The starting design was a 93-residue helical minibinder that lay against its target, a DUF4890 domain-containing protein from Spirosoma, mainly through its first and fourth helices.

Target sequence: MGRHRGMQPYQAADPTTRAQRMTDQMAKQLSLDEATSKKVYDLTLARAQKVDAIQKGTDDNKAKNQALKANADEFKSKLKGILTPDQFTKFESMRGRMGRGRGNSGPDGDKDSKDQK

Starting design: SPNAEFFSLYLAFLKMDSGFIKDSRRDLRIFKRSLSSELSSEERALLDELIKIADASDTRDDDKKLRNYMRFAEYFERLMDAFIEREKRRAAA

The predicted pose of the binder on its target:
């Protein structure tokens, strides 16, 4: 029997599935109501579709990297218009949460720097 | 919860330029250490790959930057999906 699948190839979810996962997590973590979740879904879908289009496009990789950054900046800007101030503050505070958001990362966080020269 | 901390890293990834990927390795190592007893072997392998990609992301090579961005996103989504599925199983049981 030659059918053994010890390692599955990763199959990227399509943009619709990725957008729904992200929207569900944002709704849970930011306490979004249904109306806000629909707007977040549309925005997240548009972001995901643009990542795929940039990747497939014919631009060189420097231009693709710049387009990905611009897409991320646009996503944040539009999300700020959709979320309440409290929700957006929470969204912003989630960046770097493991390094800063634990509330006490400063003193204990420096001991690993000695292994780098 | 591990799910919330991991999701916040993914949100930061969505907001980012290429600089976030290299800056995330400290957070990923802390995350791995704090969750080591809760990760499956597959989840641990995915997290190890994320740390490896983050280590390789301090570069000016645009080909490597793009490749690392796409692989980082892929591995983040795989790991997030694994945590979401575990949470769904607990809630459904």
């Amino acid at each position: 029997m030659g059918r053994h699948r010890g390692m599955q190839p990763y199959q990227a979810a399509d943009p619709t599935t990725r957008a729904q996962r992200m929207t569900d997590q944002m709704a849970k973590q930011l306490s979004l109501d249904e109306a806000t979740s629909k707007k977040v879904y549309d925005l997240t879908l548009a972001r995901a579709q643009k990542v795929d289009a940039i990747q497939k496009g014919t631009d060189d990789n420097k231009a693709k990297n710049q387009a990905l950054k611009a897409n991320a900046d646009e996503f944040k800007s539009k999300l700020k218009g959709i979320l309440t101030p409290d929700q957006f503050t929470k969204f912003e505070s989630m960046r770097g949460r493991m390094g800063r958001g634990r509330g006490n990362s400063g003193p204990d966080g420096d001991k690993d720097s000695k292994d780098q020269k | 919860s591990p799910n919330a901390e991991f999701f916040s890293l993914y949100l930061a990834f969505l907001k980012m330029d290429s600089g976030f990927i290299k800056d995330s390795r400290r957070d990923l190592r802390i995350f791995k250490r704090s969750l080591s007893s809760e990760l499956s072997s597959e989840e641990r392998a995915l997290l190890d790959e994320l740390i490896k990609i983050a280590d390789a992301s301090d570069t000016r090579d645009d080909d490597k930057k793009l490749r690392n961005y796409m692989r980082f996103a892929e591995y983040f989504e795989r790991l997030m999906d694994a945590f979401i599925e575990r949470e769904k199983r607990r809630a459904a049981a």

All structures and binding effects described here were predicted by computation, not measured in the laboratory.

On binder helix 1, Phe7, Tyr10, Leu11 and Leu14 covered a largely nonpolar target surface that included Met22, Met26 and Phe91. Helix 2 rested on target Met98. Helix 4 reached from target Asn61, Asn65 and Leu68 to target Arg18 and Arg21, which formed salt bridges with binder Glu77 and Asp81, respectively. Each mutant was compared with its parent, the best design up to that point.

The first mutant combined Asp63 to Ala with Asp81 to Leu, and computed binding went down sharply. In the parent, these helix 4 aspartates had made a hydrogen bond to target Asn61 and the salt bridge to target Arg21. Neither nonpolar replacement could form such bonds, but the mutant could not be placed reliably on the target, so the cause remained uncertain.

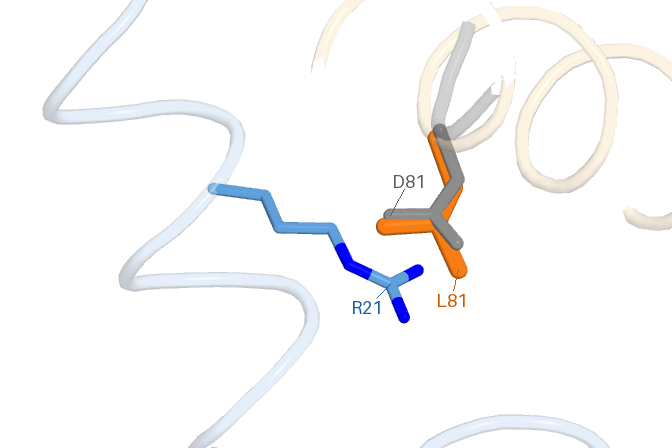
Asp81 to Leu near target Arg21, overlaid on the parent's pose, with the old side chain gray, the new one orange and target residues blue. Dashes in these pictures mark polar contacts in a single prediction; a bond that most other predictions lack is treated as absent in the text.

Arg26 to Lys with Glu87 to Ser left computed binding about the same. Binder position 26, on helix 2, had no stable contact in either form, and Glu87, on helix 4, had only grazed target Lys28. The pose shifted and binder Ser8 lost its hydrogen bond to the backbone of target Met94, suggesting that this bond was dispensable.

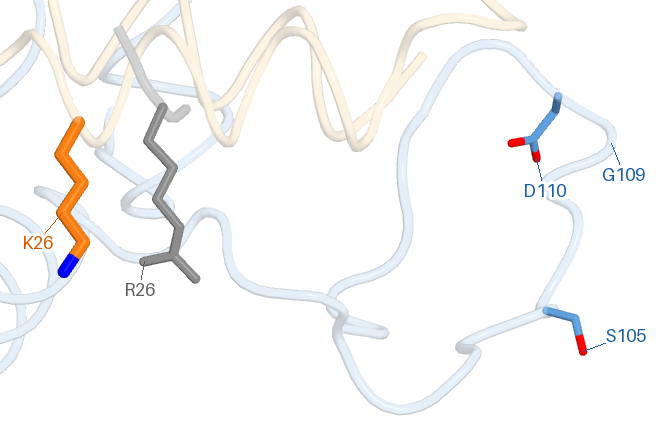
Arg26 to Lys, with target Ser105, Gly109 and Asp110.

When Ser8 to Glu was paired with Glu87 to Tyr, computed binding went down steeply. Ser8, on helix 1, had sat against target Met94, whereas neither new side chain held a contact. The binder moved, and its Leu14 lost a backbone hydrogen bond to target Arg47. A longer, charged residue may have fitted poorly at position 8, although the tyrosine could also have contributed.

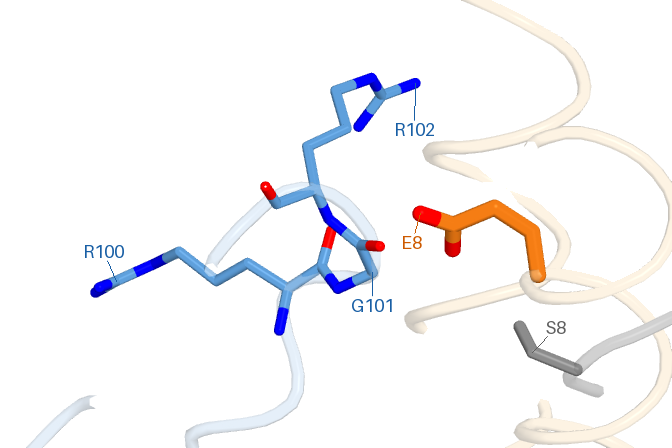
Ser8 to Glu, with the parent overlaid on the new pose, near target Arg100, Gly101 and Arg102.

Computed binding went down with Arg25 to Val and Arg33 to Gln. These helix 2 arginines had made almost no contact, and their replacements made no lasting one, so local contacts did not explain the result. The pose changed, however, and binder Leu14 came away from target Arg47.

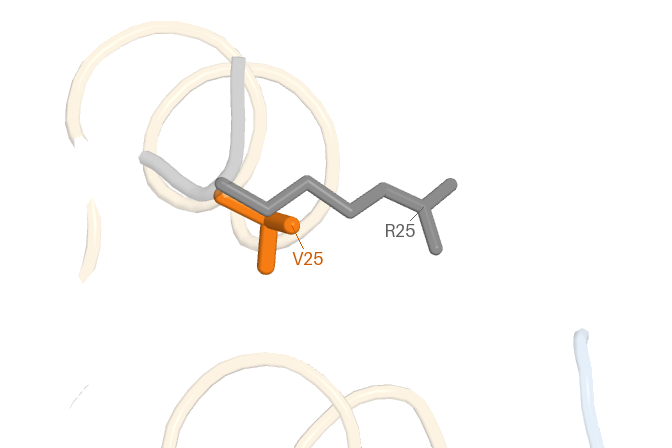
Arg25 to Val, with the parent overlaid on the new pose and no target residue near enough to draw.

With Lys15 to Met and Leu66 to Phe, computed binding went up. Lys15, on helix 1, had touched target Phe91 while lying near the like charge of target Arg95. Methionine removed that charge and nestled among target Phe75, Lys76, Phe88 and Phe91, an aromatic-rich site suited to a flexible nonpolar chain. On helix 4, Phe66 kept the leucine's contacts with target Asn61 and Lys64 and added Gln55 and Leu68. Either mutation could have driven the gain, and both were carried forward in the new parent.

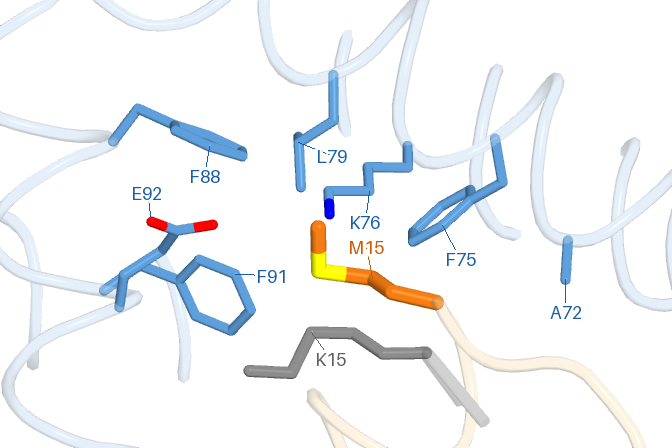
Lys15 to Met, with target Phe75, Lys76, Phe88 and Phe91 among the surrounding residues.

Asp63 to Ser together with Glu74 to Val made computed binding go down. The shorter serine only brushed target Asn61, losing the aspartate's hydrogen bond. Val74, also on helix 4, met target Tyr10 and Ala12, where the parent's glutamate had no persistent contact. The lost bond was a plausible cause, though the valine and a shift in pose could not be excluded.

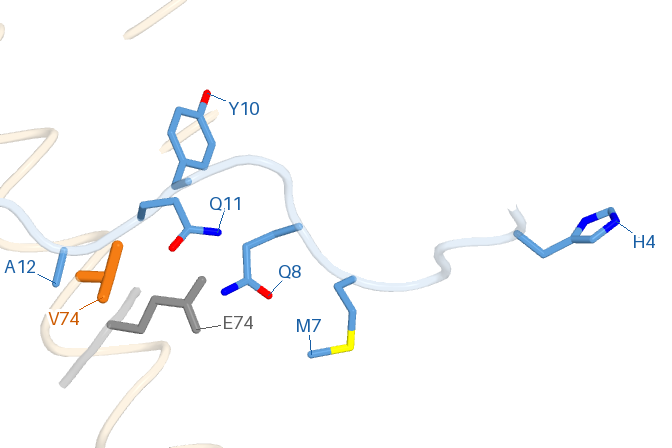
Glu74 to Val, near target Tyr10, Ala12 and their neighbors.

Tyr10 to Trp and Asp17 to Gly were introduced together, and computed binding went up. Binder Tyr10 had rested on target Met22, and the broader tryptophan ring covered both Met22 and Arg21. In the loop after helix 1, Asp17 had contacted target Lys69, whereas glycine only skimmed target Ala72. Binder Phe7 and Leu11 also gained target Leu30 and Leu79, respectively, although Leu11 left Met22. Wider packing or a more flexible loop may have helped, and this mutant became the parent.

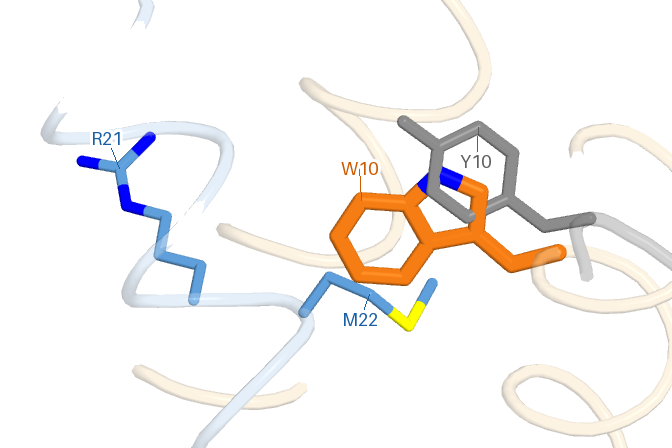
Tyr10 to Trp, against target Arg21 and Met22.

Ala4 to Ile with Asp81 to Tyr produced no clear change in computed binding. Isoleucine, early in helix 1, lay on target Met94, which alanine had scarcely reached. Tyr81 gave up the salt bridge to target Arg21 but stayed against that residue and added target Ala13. The extra packing may have offset the lost charge pair.

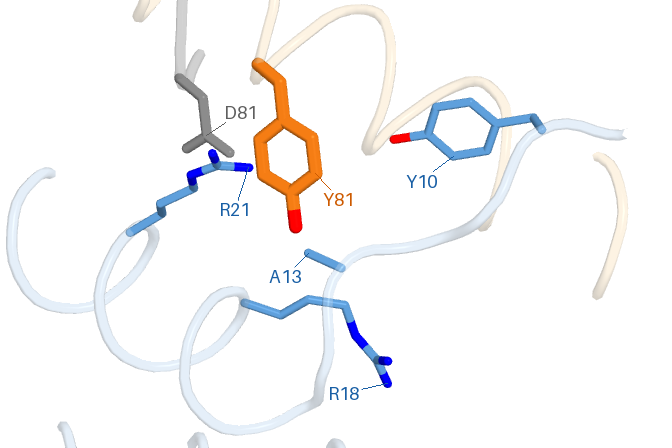
Asp81 to Tyr, with target Tyr10, Ala13, Arg18 and Arg21.

Computed binding held level with Ser8 to Ala and Asp63 to Asn. Ala8 retained the serine's contact with target Met94 and added Arg95. Asn63 preserved the hydrogen bond to target Asn61, suggesting that this position needed a suitable polar group more than a negative charge.

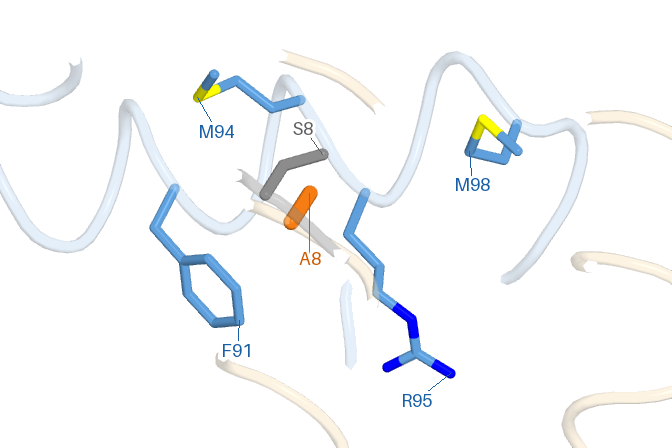
Ser8 to Ala, with target Phe91, Met94, Arg95 and Met98.

Phe7 to Ile plus Leu11 to Tyr likewise left computed binding near the parent's. The smaller Ile7 lost target Met22, Met26 and Leu30 but gained Phe91. Leu11 had been enclosed by target Met26, Phe75, Leu79 and Phe91, and tyrosine kept only the last of these, instead hydrogen bonding to target Lys76 and Glu92. Helix 1 apparently traded nonpolar packing for polar bonds in a shifted pose.

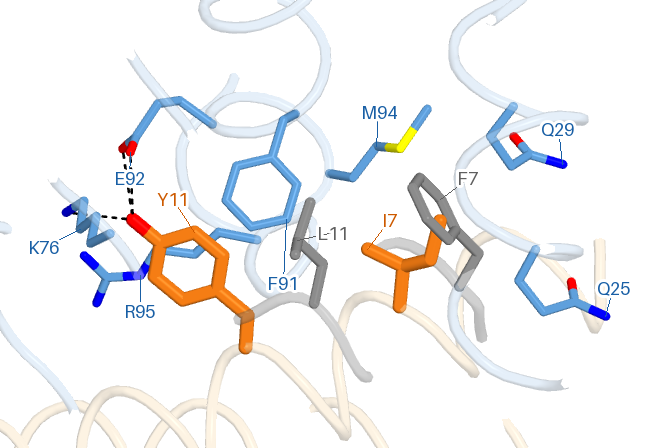
Phe7 to Ile and Leu11 to Tyr, with target residues including Gln25, Gln29, Lys76, Phe91 and Glu92.

Pairing Ser8 to Ala with Leu9 to Gln had little effect on computed binding. Alanine again touched target Met94 and Arg95. Gln9 lay against target Met98 as leucine had, so this helix 1 contact did not seem to require a strictly nonpolar residue.

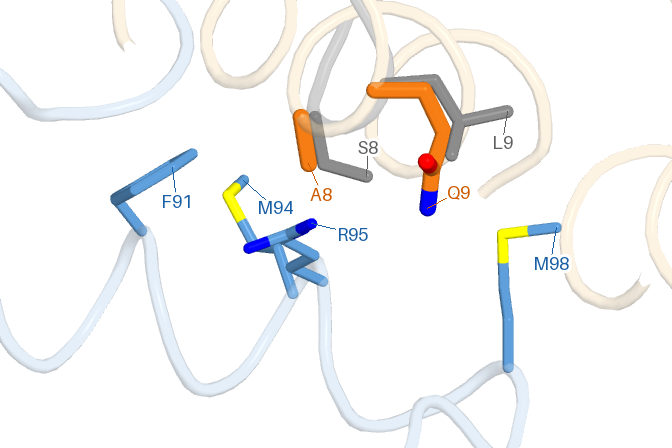
Ser8 to Ala and Leu9 to Gln, with target Phe91, Met94, Arg95 and Met98.

For Ser8 to Asp with Glu77 to Tyr, computed binding went down. Asp8 stayed on target Met94 and added a hydrogen bond to the backbone of Arg95, while Tyr77 exchanged the salt bridge to target Arg18 for a hydrogen bond. The pose shifted, and binder Leu11 lost target Met26, Phe75 and Leu79. The new bonds may not have repaid that nonpolar packing. This was also the second decline involving an acidic residue at position 8, although neither isolated it.

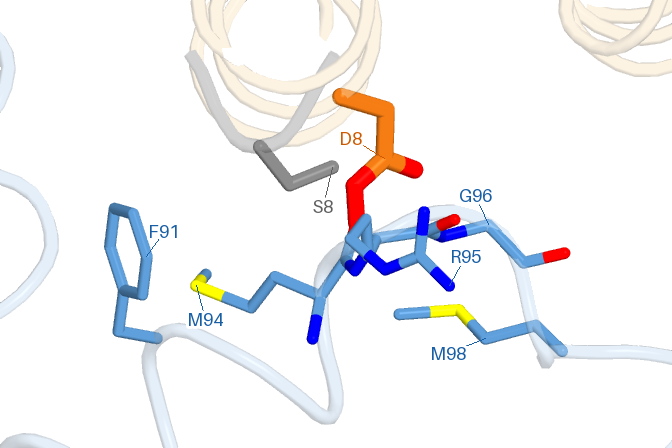
Ser8 to Asp, with target Phe91, Met94, Arg95, Gly96 and Met98.

Met16 to Leu and Glu77 to Asp left computed binding essentially unchanged. Binder position 16, at the end of helix 1, touched the target only lightly with either side chain. The shorter Asp77 no longer formed a salt bridge with target Arg18, so loss of that bridge alone seemed unlikely to explain the preceding decline.

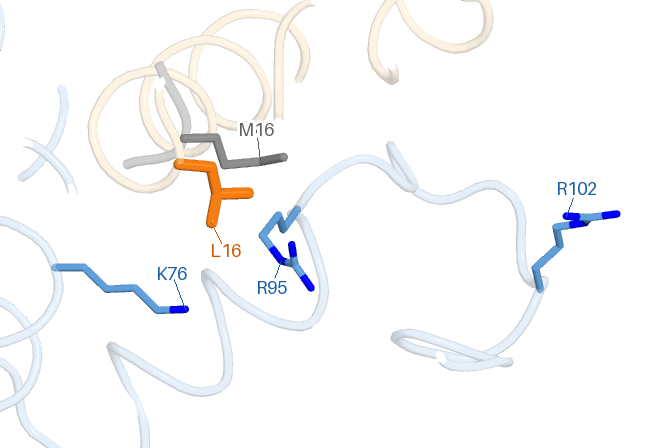
Met16 to Leu, near target Lys76, Arg95 and Arg102.

The combination of Phe7 to Leu and Ser8 to Ala kept computed binding roughly steady. Leu7 held target Met22, Gln25, Met26 and Gln29 but lost Leu30 and Met94, while Ala8 again met target Met94 and Arg95. An aliphatic side chain thus appeared adequate at position 7. Hydrogen bonds from binder Leu14 and Tyr69 to target Arg47 also disappeared without evident cost.

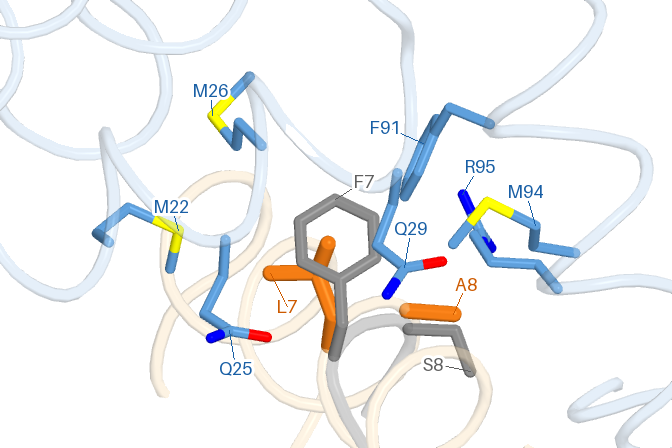
Phe7 to Leu and Ser8 to Ala, with target residues including Met22, Met26, Met94 and Arg95.

After Asn3 to His and Met15 to Thr, computed binding went down. Asn3, at the start of helix 1, had just reached target Gln29, and histidine made no stable contact. Thr15 gained a hydrogen bond to target Arg95 but lost Phe88, and binder Leu11 lost target Met26 and Phe75. The short, polar threonine probably filled the aromatic site less well than methionine, though an effect of the histidine remained possible.

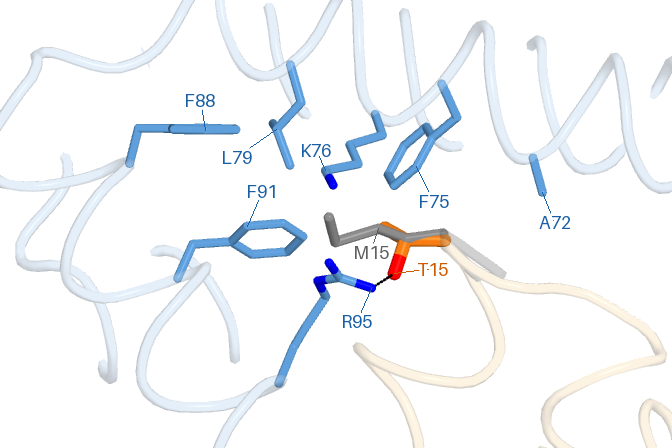
Met15 to Thr, with target residues including Phe75, Phe88, Phe91 and Arg95.

Computed binding barely moved with Ile30 to Leu and Asp81 to Leu. Leu30, on helix 2, grazed target Met98, where the parent's isoleucine had no consistent contact. Leu81 stayed against target Arg21 without a salt bridge, and binder Glu77 switched its own bridge from target Arg18 to Arg21. This tolerance pointed toward Asp63 to Ala as the source of the first mutant's decline, although the parents differed.

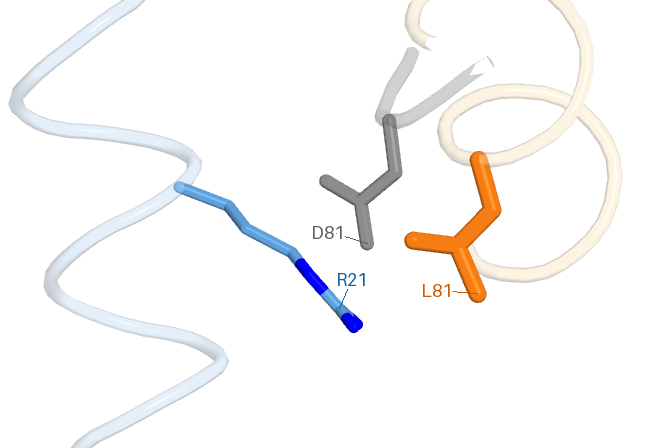
Asp81 to Leu, beside target Arg21.

Leu11 to Lys with Leu14 to Gln sent computed binding down by a wide margin. Lys11 lost target Met26, Phe75 and Leu79, lying instead along Met22, Phe91 and Met94 and hydrogen bonding to Gln29. Gln14 added a hydrogen bond to target Arg47 but lost Met22, and the pose shifted. Placing a charge and an amide together on this nonpolar face probably cost more than their bonds returned.

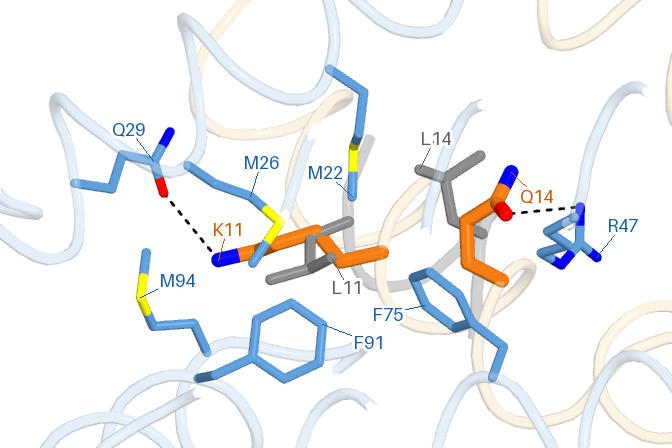
Leu11 to Lys and Leu14 to Gln, with target residues including Met22, Gln29, Arg47, Phe75 and Phe91.

Ala12 to Ile with Arg26 to Lys gave computed binding similar to the parent's. Ile12, on helix 1, added target Phe91 to the alanine's contact with Arg95, while binder position 26 again held no contact. The added bulk was accommodated without apparent benefit.

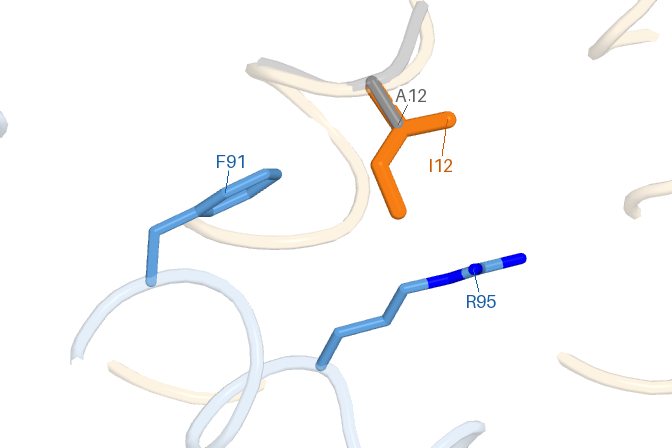
Ala12 to Ile, with the parent overlaid on the new pose, beside target Phe91 and Arg95.

The best design overall carried Tyr10 to Trp, Lys15 to Met, Asp17 to Gly and Leu66 to Phe. Its computed binding was far above that of the starting design, and its interface was predicted with confidence.

Final design: SPNAEFFSLWLAFLMMGSGFIKDSRRDLRIFKRSLSSELSSEERALLDELIKIADASDTRDDDKKFRNYMRFAEYFERLMDAFIEREKRRAAA

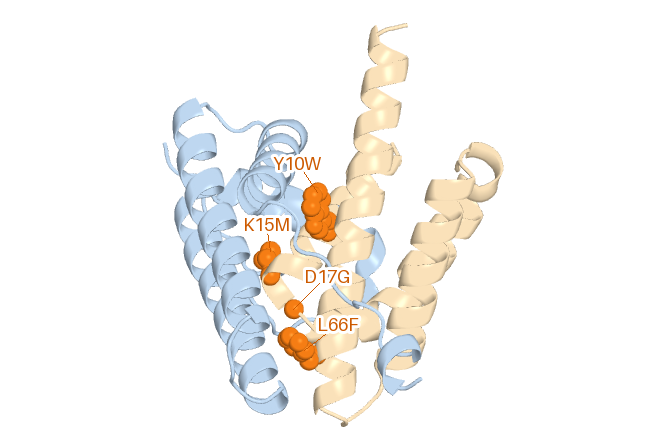
The final complex, with the target pale blue, the binder pale orange and side chains that differ from the start as orange spheres.

Overall, the predictions favored a broad nonpolar face on binder helix 1, although paired mutations left individual contributions uncertain. That face comprised Phe or an aliphatic residue at position 7 near target Met26, Trp10 over target Arg21 and Met22, Leu11 and Leu14 against target Phe75 and its surroundings, and Met15 among target Phe75, Phe88 and Phe91. Tyr could replace Leu11 when paired with Ile7. Binder position 8 suited small, uncharged Ser or Ala, and the loop accepted Gly17.

On helix 4, the predictions favored Phe66 against target Gln55 and Leu68, and Asp or Asn at position 63 to hydrogen bond with target Asn61. The salt bridges from binder positions 77 and 81 were individually replaceable. They argued against acidic residues at binder position 8, Lys11 together with Gln14, Lys or Thr at 15, Ala or Ser at 63, and replacing both Arg25 and Arg33, and more generally against buying hydrogen bonds at the expense of nonpolar packing.